Student: What surface does this antibody Fv cover on its target, a DNA-binding protein?

Target: MDDIFKKLSDWIREQIESVTNDIVRLKTEELNATLWTREEVCNKMNLSPTTFDNYYRYDPTFPKELPAKRWKKAEVLAWLNGNY

Starting design: VH: EVQLVESGGGLVQPGGSLRLSCAASGFTVSDFLMNWVRQAPGKGLEWVANINSVEDEIYYVDSVRGRFTISRDNAKNSLYLQMNSLRAEDTAVYYCARYPSGGSSSPDYQKGYWGQGTLVTVSS VL: DIQMTQSPSTLSASVGDRVTITCRASQSVFHLLAWYQQKPRKAPKLLIYKASNLQSGVPSRFSGSGSGTEFTLTISSLQPDDFATYYCQQLANDPFTFGGGTKVEIK

Modelled complex:
């Protein structure tokens, strides 16, 4: 009967690992798919929209603006970590 | 050659109105962040208002909000400041200023310019 | 509102001296600080933008440094033409406030 407890323990561990891997994958996909509005970018940078437009929005090193005035959250966060 | 020329200043009584004009030449006014800055006699600089080149968003210092209106006429390449309900505390030289833009590597876009100013005196 | 505290308010120096002017912000403005020079009865002139970028046509004896809340304008060797009042301005958030100014007098 100790063999049954080990099999159950192994099965539980495998379920936890599978769920953990799925959660990590879904969070990564969410981050890569998340688009920020101009206001959301400005709030993250703690800048007025005027300052963002004048100094960063069209800076060649800043993440490219997408249709409907959107920016990829992941790219903005990476830029901030590498530049500020 | 970039120039900014302010006009429309003068003597006015409290509660009165004036319209300041800023004629721009040598650049397109709608391409830049344009500002009004004032300086009371013997005092430091105070930012008053600006108009964003991209979203046409407008911001004011609290002391003038609701009384002053900034505007831009692209056909005349000019910036304006309509000043209503004037107070003695509004007495100053008013400067029109072009701030540097971060959106171009052109050397001219990275330069700031100021006009020579126009005096507004609010007195009985 | 972001308060900009500039020091000293007045400074006397001789030609050739190294002059340092300090500007402190009440909260972080990152690198978004400009320095201006104003001579009596003249309009201000932009010297430095984004804390350390020297404007075209400004003598190389002028330099800016700092980030966050503390900023410095330095004149490495003061010249007679540098007699003026100097202002900082933060450009991070509206209202875009100026410092109180530093008058540089030549002994």
């Amino acid at each position: 009967m100790d063999d049954i407890f080990k099999k159950l323990s192994d099965w539980i561990r495998e379920q936890i690992e599978s769920v953990t891997n799925d959660i990590v994958r879904l969070k990564t996909e969410e981050l890569n798919a998340t688009l920020w509005t101009r206001e959301e970018v400005c709030n993250k940078m703690n800048l007025s929209p005027t300052t963002f437009d004048n100094y960063y929005r069209y800076d060649p090193t800043f993440p490219k603006e997408l249709p409907a005035k959107r920016w990829k959250k992941a790219e903005v966060l990476a830029w901030l970590n590498g530049n500020y | 050659e970039v120039q900014l020329v302010e006009s429309g200043g003068g003597l006015v009584q409290p509660g009165g109105s004036l319209r300041l004009s800023c004629a721009a030449s040598g650049f397109t006014v709608s391409d830049f962040l344009m500002n009004w800055v004032r300086q009371a006699p013997g005092k430091g600089l105070e930012w008053v208002a600006n108009i964003n080149s991209v979203e046409d968003e407008i911001y004011y210092v609290d002391s003038v909000r609701g009384r002053f209106t900034i505007s831009r006429d692209n056909a005349k390449n000019s910036l304006y400041l309509q000043m209503n309900s004037l107070r003695a505390e509004d007495t100053a030289v008013y400067y029109c200023a072009r701030y540097p833009s971060g959106g171009s590597s052109s050397p001219d876009y990275q330069k700031g310019y100021w006009g020579q100013g126009t005096l507004v005196t609010v007195s009985s | 509102d972001i308060q900009m505290t500039q020091s000293p308010s007045t400074l006397s120096a001789s030609v050739g001296d190294r002059v340092t002017i300090t500007c402190r912000a009440s909260q972080s403005v990152f690198h978004l600080l400009a320095w201006y020079q104003q001579k009596p009865r003249k309009a201000p002139k932009l010297l430095i933008y984004k804390a350390s970028n020297l404007q075209s046509g400004v003598p190389s004896r002028f330099s800016g440094s700092g980030s966050g809340t503390e900023f410095t304008l330095t004149i490495s060797s003061l010249q007679p033409d540098d007699f003026a009042t100097y202002y900082c301005q933060q450009l991070a958030n509206d209202p875009f406030t100026f410092g109180g100014g530093t008058k540089v007098e030549i002994k």

Tutor: A patch of helices and loops, centred on target Met45 through Tyr58. Numbering runs sequentially along each chain. The structures are modelled, so every effect on binding is a prediction, not a measurement. Each candidate modifies the template, the best design so far.

Student: Is the variant with heavy-chain p.Asn52Arg and light-chain p.His31Asn going to bind worse?

Tutor: Yes, worse, by prediction. In the template, heavy-chain Asn52 hydrogen-bonds to target Asp53 and light-chain His31 touches target Tyr84. The candidate cannot be placed reliably, so its contacts offer no explanation.

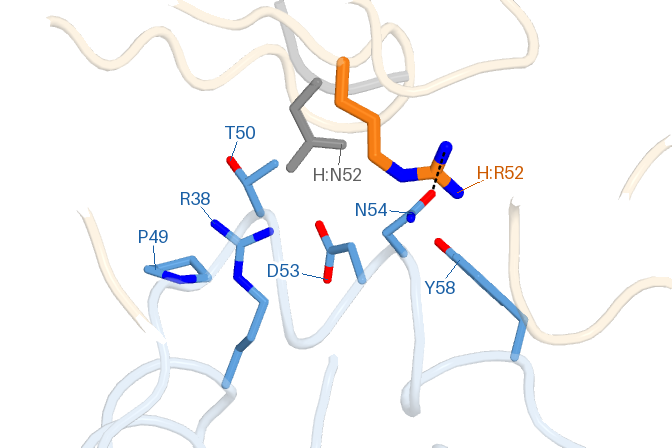
Heavy-chain p.Asn52Arg near target Thr50 and Asp53, with the old side chain gray, the new orange and target residues blue. In every panel, a dashed line is a polar contact in that particular model; the text follows the consensus of the predictions, so the two can differ.

Student: Does heavy-chain p.Leu33Phe with p.Tyr59Trp raise, lower or preserve binding?

Tutor: It preserves predicted binding, and the template stays. Heavy-chain Phe33 trades target Thr50 for Asp53 while keeping Asn54. Heavy-chain Trp59 meets target Pro49 and hydrogen-bonds to Thr50, but light-chain Leu32 loses some packing, perhaps cancelling any gain.

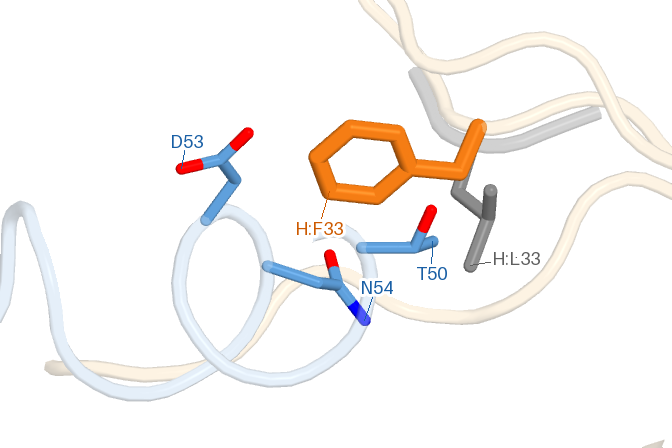
Heavy-chain p.Leu33Phe beside target Thr50, Asp53 and Asn54.

Student: Say whether heavy-chain p.Glu57Asp with p.Gly102Asn hurts or helps.

Tutor: Neither, in the prediction, so the template stands. Heavy-chain Asn102 keeps the backbone bond to target Asn54 and adds a hydrogen bond and packing with Tyr55. Heavy-chain Asp57 retains the salt bridge to target Arg38 but lies near Asp53, where repulsion may offset that.

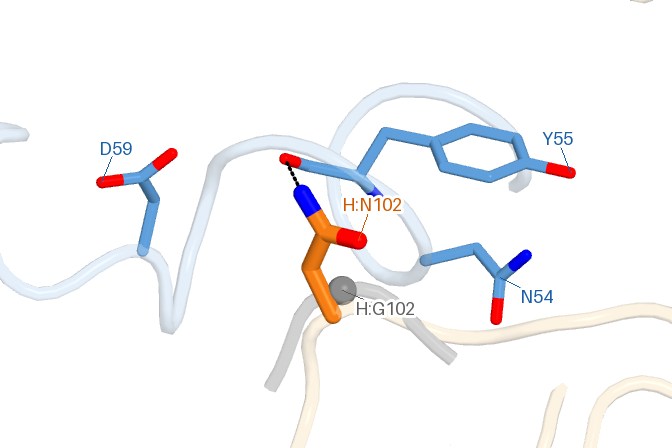
Heavy-chain p.Gly102Asn beside target Asn54 and Tyr55.

Student: How's binding affected by light-chain p.Asn93Tyr and p.Asp94Gly?

Tutor: Very negatively, the model predicts, and no dependable pose emerges. Light-chain Asn93 normally hydrogen-bonds to the backbone of target Asn46 and Ser48. A bulky ring beside a flexible glycine might unsettle that fit.

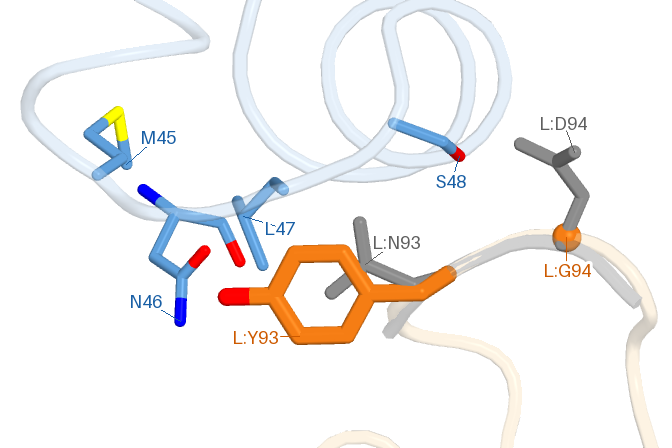
Light-chain p.Asn93Tyr and p.Asp94Gly laid onto the template's pose near target Asn46 and Ser48.

Student: If heavy-chain p.Tyr59Arg and light-chain p.Phe30Tyr were the only differences, would binding remain the same?

Tutor: No, it is predicted to increase, making this the template. Light-chain Tyr30 still touches target Met45, now hydrogen-bonds to its backbone, presumably through the added hydroxyl, and reaches Leu47 and Tyr84. Heavy-chain Arg59 lies against target Pro49 as well as Thr50. Either swap could be responsible.

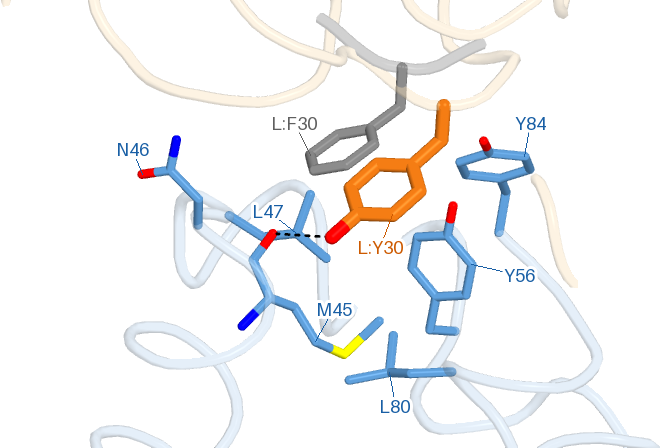
Light-chain p.Phe30Tyr among target Met45, Leu47 and Tyr84.

Student: Will the candidate with heavy-chain p.Tyr99Phe and light-chain p.Tyr30Arg bind worse?

Tutor: Yes, far worse by prediction, with its placement uncertain. Heavy-chain Tyr99 only grazes target Tyr55, so the likelier cause is replacing the light-chain ring with a charge beside hydrophobic target Met45 and Leu47.

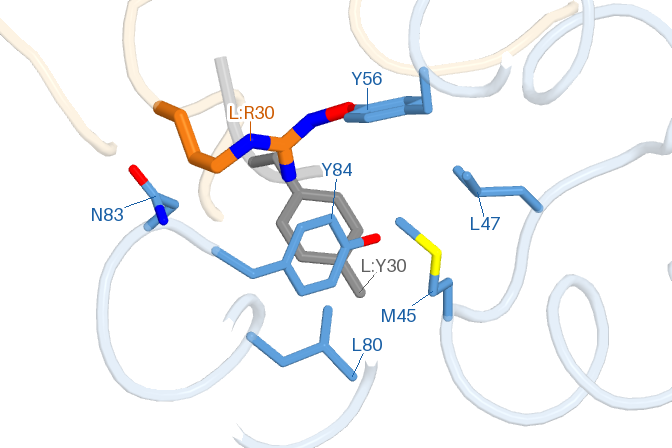
Light-chain p.Tyr30Arg near target Met45, Leu47 and Tyr84.

Student: Indicate whether light-chain p.Asn93Lys with p.Asp94Ser raises, lowers or preserves binding.

Tutor: It lowers predicted binding sharply. In this template, light-chain Asn93 and Asp94 both hydrogen-bond to the target's Asn46 to Ser48 loop. Those bonds may be lost, though there is no trustworthy pose to check.

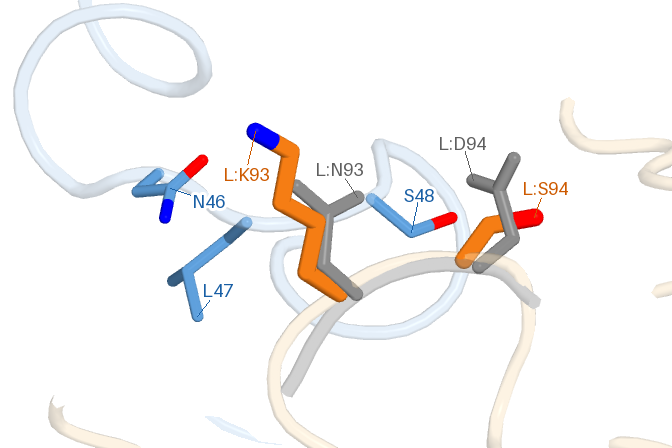
Light-chain p.Asn93Lys and p.Asp94Ser laid onto the template's pose near target Asn46, Leu47 and Ser48.

Student: Does heavy-chain p.Tyr99Asp with light-chain p.Asp94Ile hurt or help?

Tutor: It hurts predicted binding badly, leaving the pose unresolved. Isoleucine's side chain cannot reproduce light-chain Asp94's hydrogen bond to target Ser48, and a new charge near target Tyr55 may also be costly.

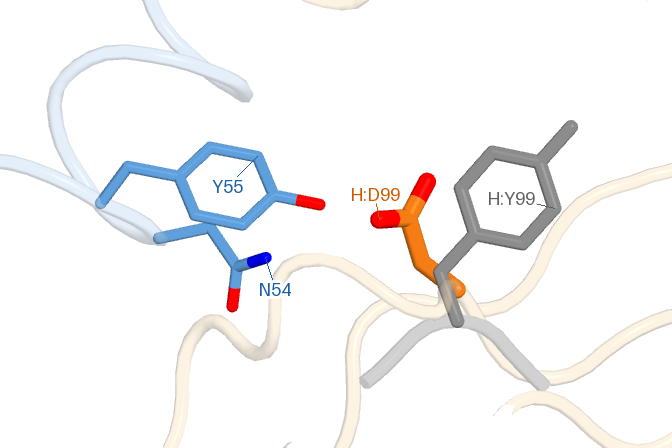
Heavy-chain p.Tyr99Asp laid onto the template's pose near target Asn54 and Tyr55.

Student: How's binding affected by heavy-chain p.Asn50His and light-chain p.Phe96Tyr?

Tutor: Negatively, as modelled. Heavy-chain His50 keeps the contacts with target Thr50, while light-chain Tyr96 replaces packing with hydrogen bonds to target Ser48, Thr50 and Thr51. Heavy-chain Leu33 and Glu57 lose packing against target Thr50, however, which may outweigh the added bonds.

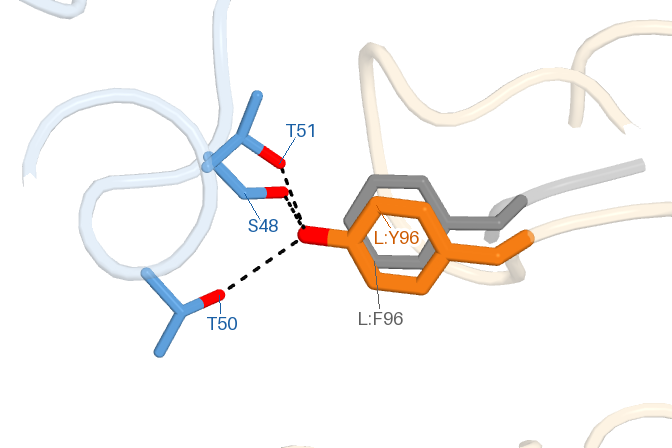
Light-chain p.Phe96Tyr beside target Ser48, Thr50 and Thr51.

Student: With only heavy-chain p.Gly103Ile and light-chain p.Asn93Leu, would binding remain the same?

Tutor: No, it is expected to increase, and both swaps enter the template. Heavy-chain Ile103 reaches target Tyr58, whereas glycine merely brushes Asn54. Light-chain Leu93 gives up asparagine's hydrogen bonds but still rests against target Asn46 and Leu47, and the backbone of light-chain Asp94 gains a bond to target Ser48. Added hydrophobic contact plausibly helps.

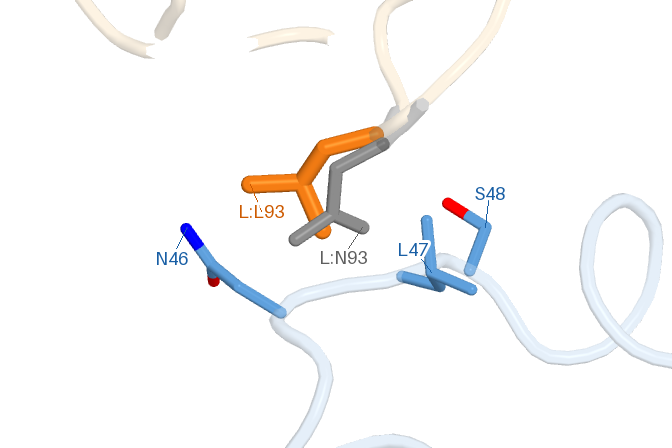
Light-chain p.Asn93Leu beside target Asn46, Leu47 and Ser48.

Student: Is the heavy-chain p.Arg59Tyr, p.Pro100Leu and p.Gly102Ser variant going to bind worse?

Tutor: Yes, it is predicted to. Heavy-chain Leu100 and Ser102 both touch target Tyr55, but proline's backbone bond to target Asn54 disappears, and heavy-chain Tyr59 hardly reaches target Pro49 and Thr50. Losing proline's rigidity might also matter.

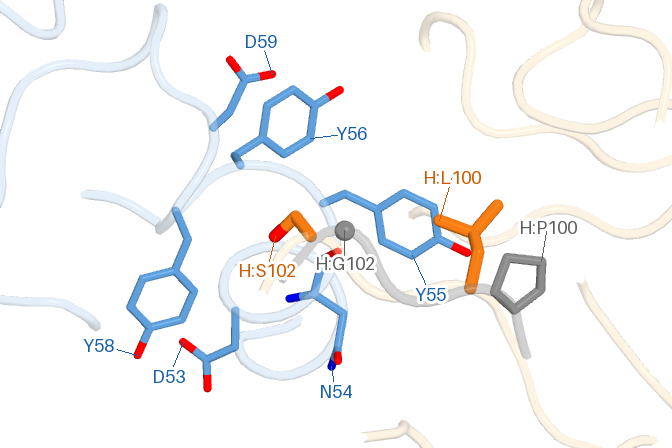
Heavy-chain p.Gly102Ser and p.Pro100Leu near target Asn54 and Tyr55.

Student: Does heavy-chain p.Gly102Asn with light-chain p.His31Asn and p.Asp94Glu raise, lower or preserve binding?

Tutor: It raises predicted binding and becomes the template. Heavy-chain Asn102 again adds packing and a bond to target Tyr55's backbone. Light-chain Asn31 hydrogen-bonds to target Tyr56, where histidine has no steady partner, and light-chain Glu94 keeps a bond to target Ser48. Both asparagines appear in earlier, discarded candidates, so accompanying swaps and context seem to matter.

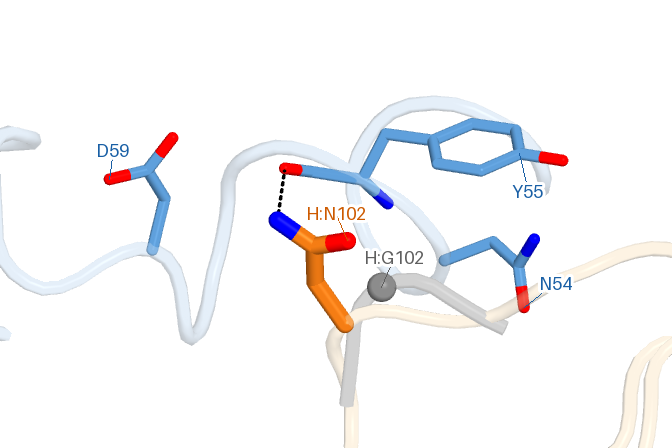
Heavy-chain p.Gly102Asn near target Asn54, Tyr55 and Asp59.

Student: Say whether heavy-chain p.Leu33Arg and p.Glu55Arg with light-chain p.Leu32Phe hurt or help.

Tutor: They hurt greatly in the prediction, which yields no reliable arrangement. Heavy-chain Glu55 pairs with target Arg57 and Lys69, so reversing its charge probably brings repulsion. The other, larger side chains could crowd surfaces that the leucines fit.

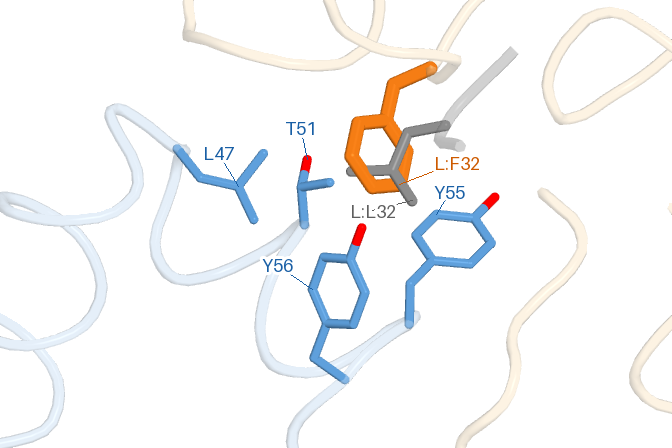
Light-chain p.Leu32Phe near target Thr51, Tyr55 and Tyr56.

Student: How's binding affected by light-chain p.Ala92Thr and p.Glu94Leu?

Tutor: Very negatively, as computed. Both new residues bond to target Ser48 through their backbones, but glutamate's side-chain bond is gone, and light-chain Leu32 loses target Thr51. These modest changes don't fully explain so large a drop.

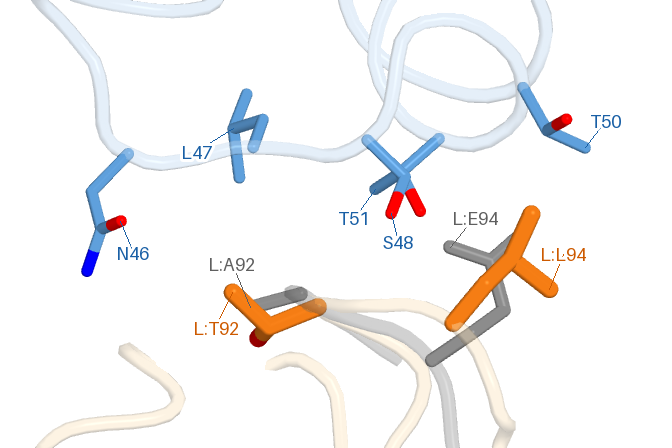
Light-chain p.Ala92Thr and p.Glu94Leu near target Leu47, Ser48 and Thr51.

Student: If heavy-chain p.Asn52Lys and light-chain p.Tyr30Asn were the only differences, would binding hold steady?

Tutor: No, it is predicted to fall steeply. Light-chain Asn30 keeps target Tyr84 but loses Met45, Leu47 and Leu80, probably for lack of a ring. Heavy-chain Lys52 turns a hydrogen bond with target Asp53 into a salt bridge, yet approaches the target's positive Arg38.

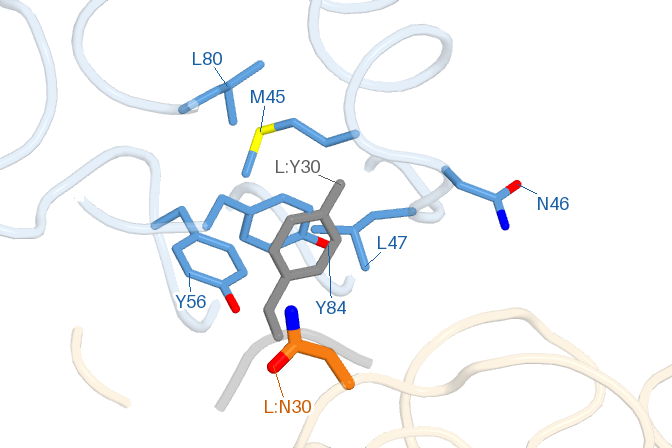
Light-chain p.Tyr30Asn near target Met45, Leu47, Leu80 and Tyr84.

Student: Will the heavy-chain p.Leu33Thr and p.Glu55Asp variant bind worse?

Tutor: No, better by prediction, and both swaps are kept. Heavy-chain Thr33 still touches target Thr50 and now hydrogen-bonds to Asn54, so a small polar residue may suit this spot. Heavy-chain Asp55 exchanges salt bridges with target Arg57 and Lys69 for one with Arg38, close to negative Asp53, so its own contribution is unclear.

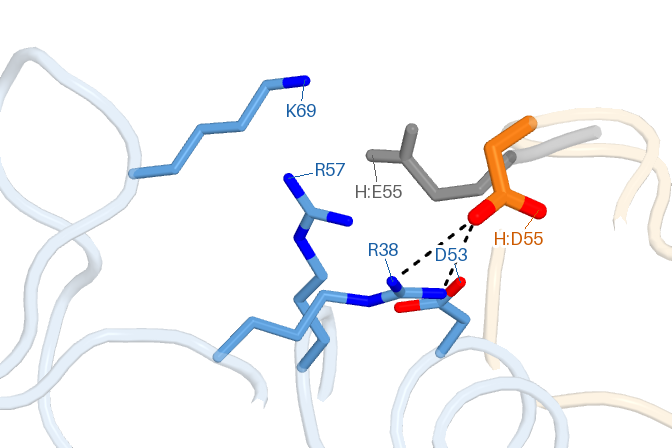
Heavy-chain p.Glu55Asp among target Arg38, Asp53, Arg57 and Lys69.

Student: Which design is best overall?

Tutor: That candidate, predicted to bind far better than the start, with a confidently modelled interface. It carries heavy-chain p.Leu33Thr, p.Glu55Asp, p.Tyr59Arg, p.Gly102Asn and p.Gly103Ile, plus light-chain p.Phe30Tyr, p.His31Asn, p.Asn93Leu and p.Asp94Glu.

Final design: VH: EVQLVESGGGLVQPGGSLRLSCAASGFTVSDFTMNWVRQAPGKGLEWVANINSVDDEIRYVDSVRGRFTISRDNAKNSLYLQMNSLRAEDTAVYYCARYPSNISSSPDYQKGYWGQGTLVTVSS VL: DIQMTQSPSTLSASVGDRVTITCRASQSVYNLLAWYQQKPRKAPKLLIYKASNLQSGVPSRFSGSGSGTEFTLTISSLQPDDFATYYCQQLALEPFTFGGGTKVEIK

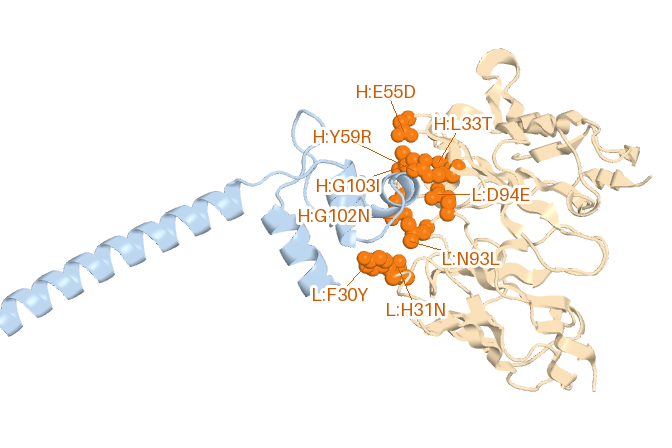
The final complex, with the target pale blue, the binder pale orange and side chains differing from the start as orange spheres.

Student: What does this target want from a binder?

Tutor: On the light chain, the predictions favor Tyr30 against target Met45, Leu47 and Tyr84, and leucine at 32 against target Tyr55 and Tyr56. Light-chain Ala92, Leu93 and an acidic residue at 94 follow the target loop around Ser48.

On the heavy chain, they favor small polar Thr33 and Asn52 facing target Thr50, Asp53 and Asn54, and an acid at 55 near the target's basic residues. Heavy-chain Pro100, Asn102 and Ile103 supply backbone bonds and packing across target Asn54, Tyr55 and Tyr58.

They disfavor positive charge at heavy-chain 52 or 55, and losing the ring at light-chain 30 or the acid at light-chain 94. Because the swaps always come in groups, each single-position preference remains an inference.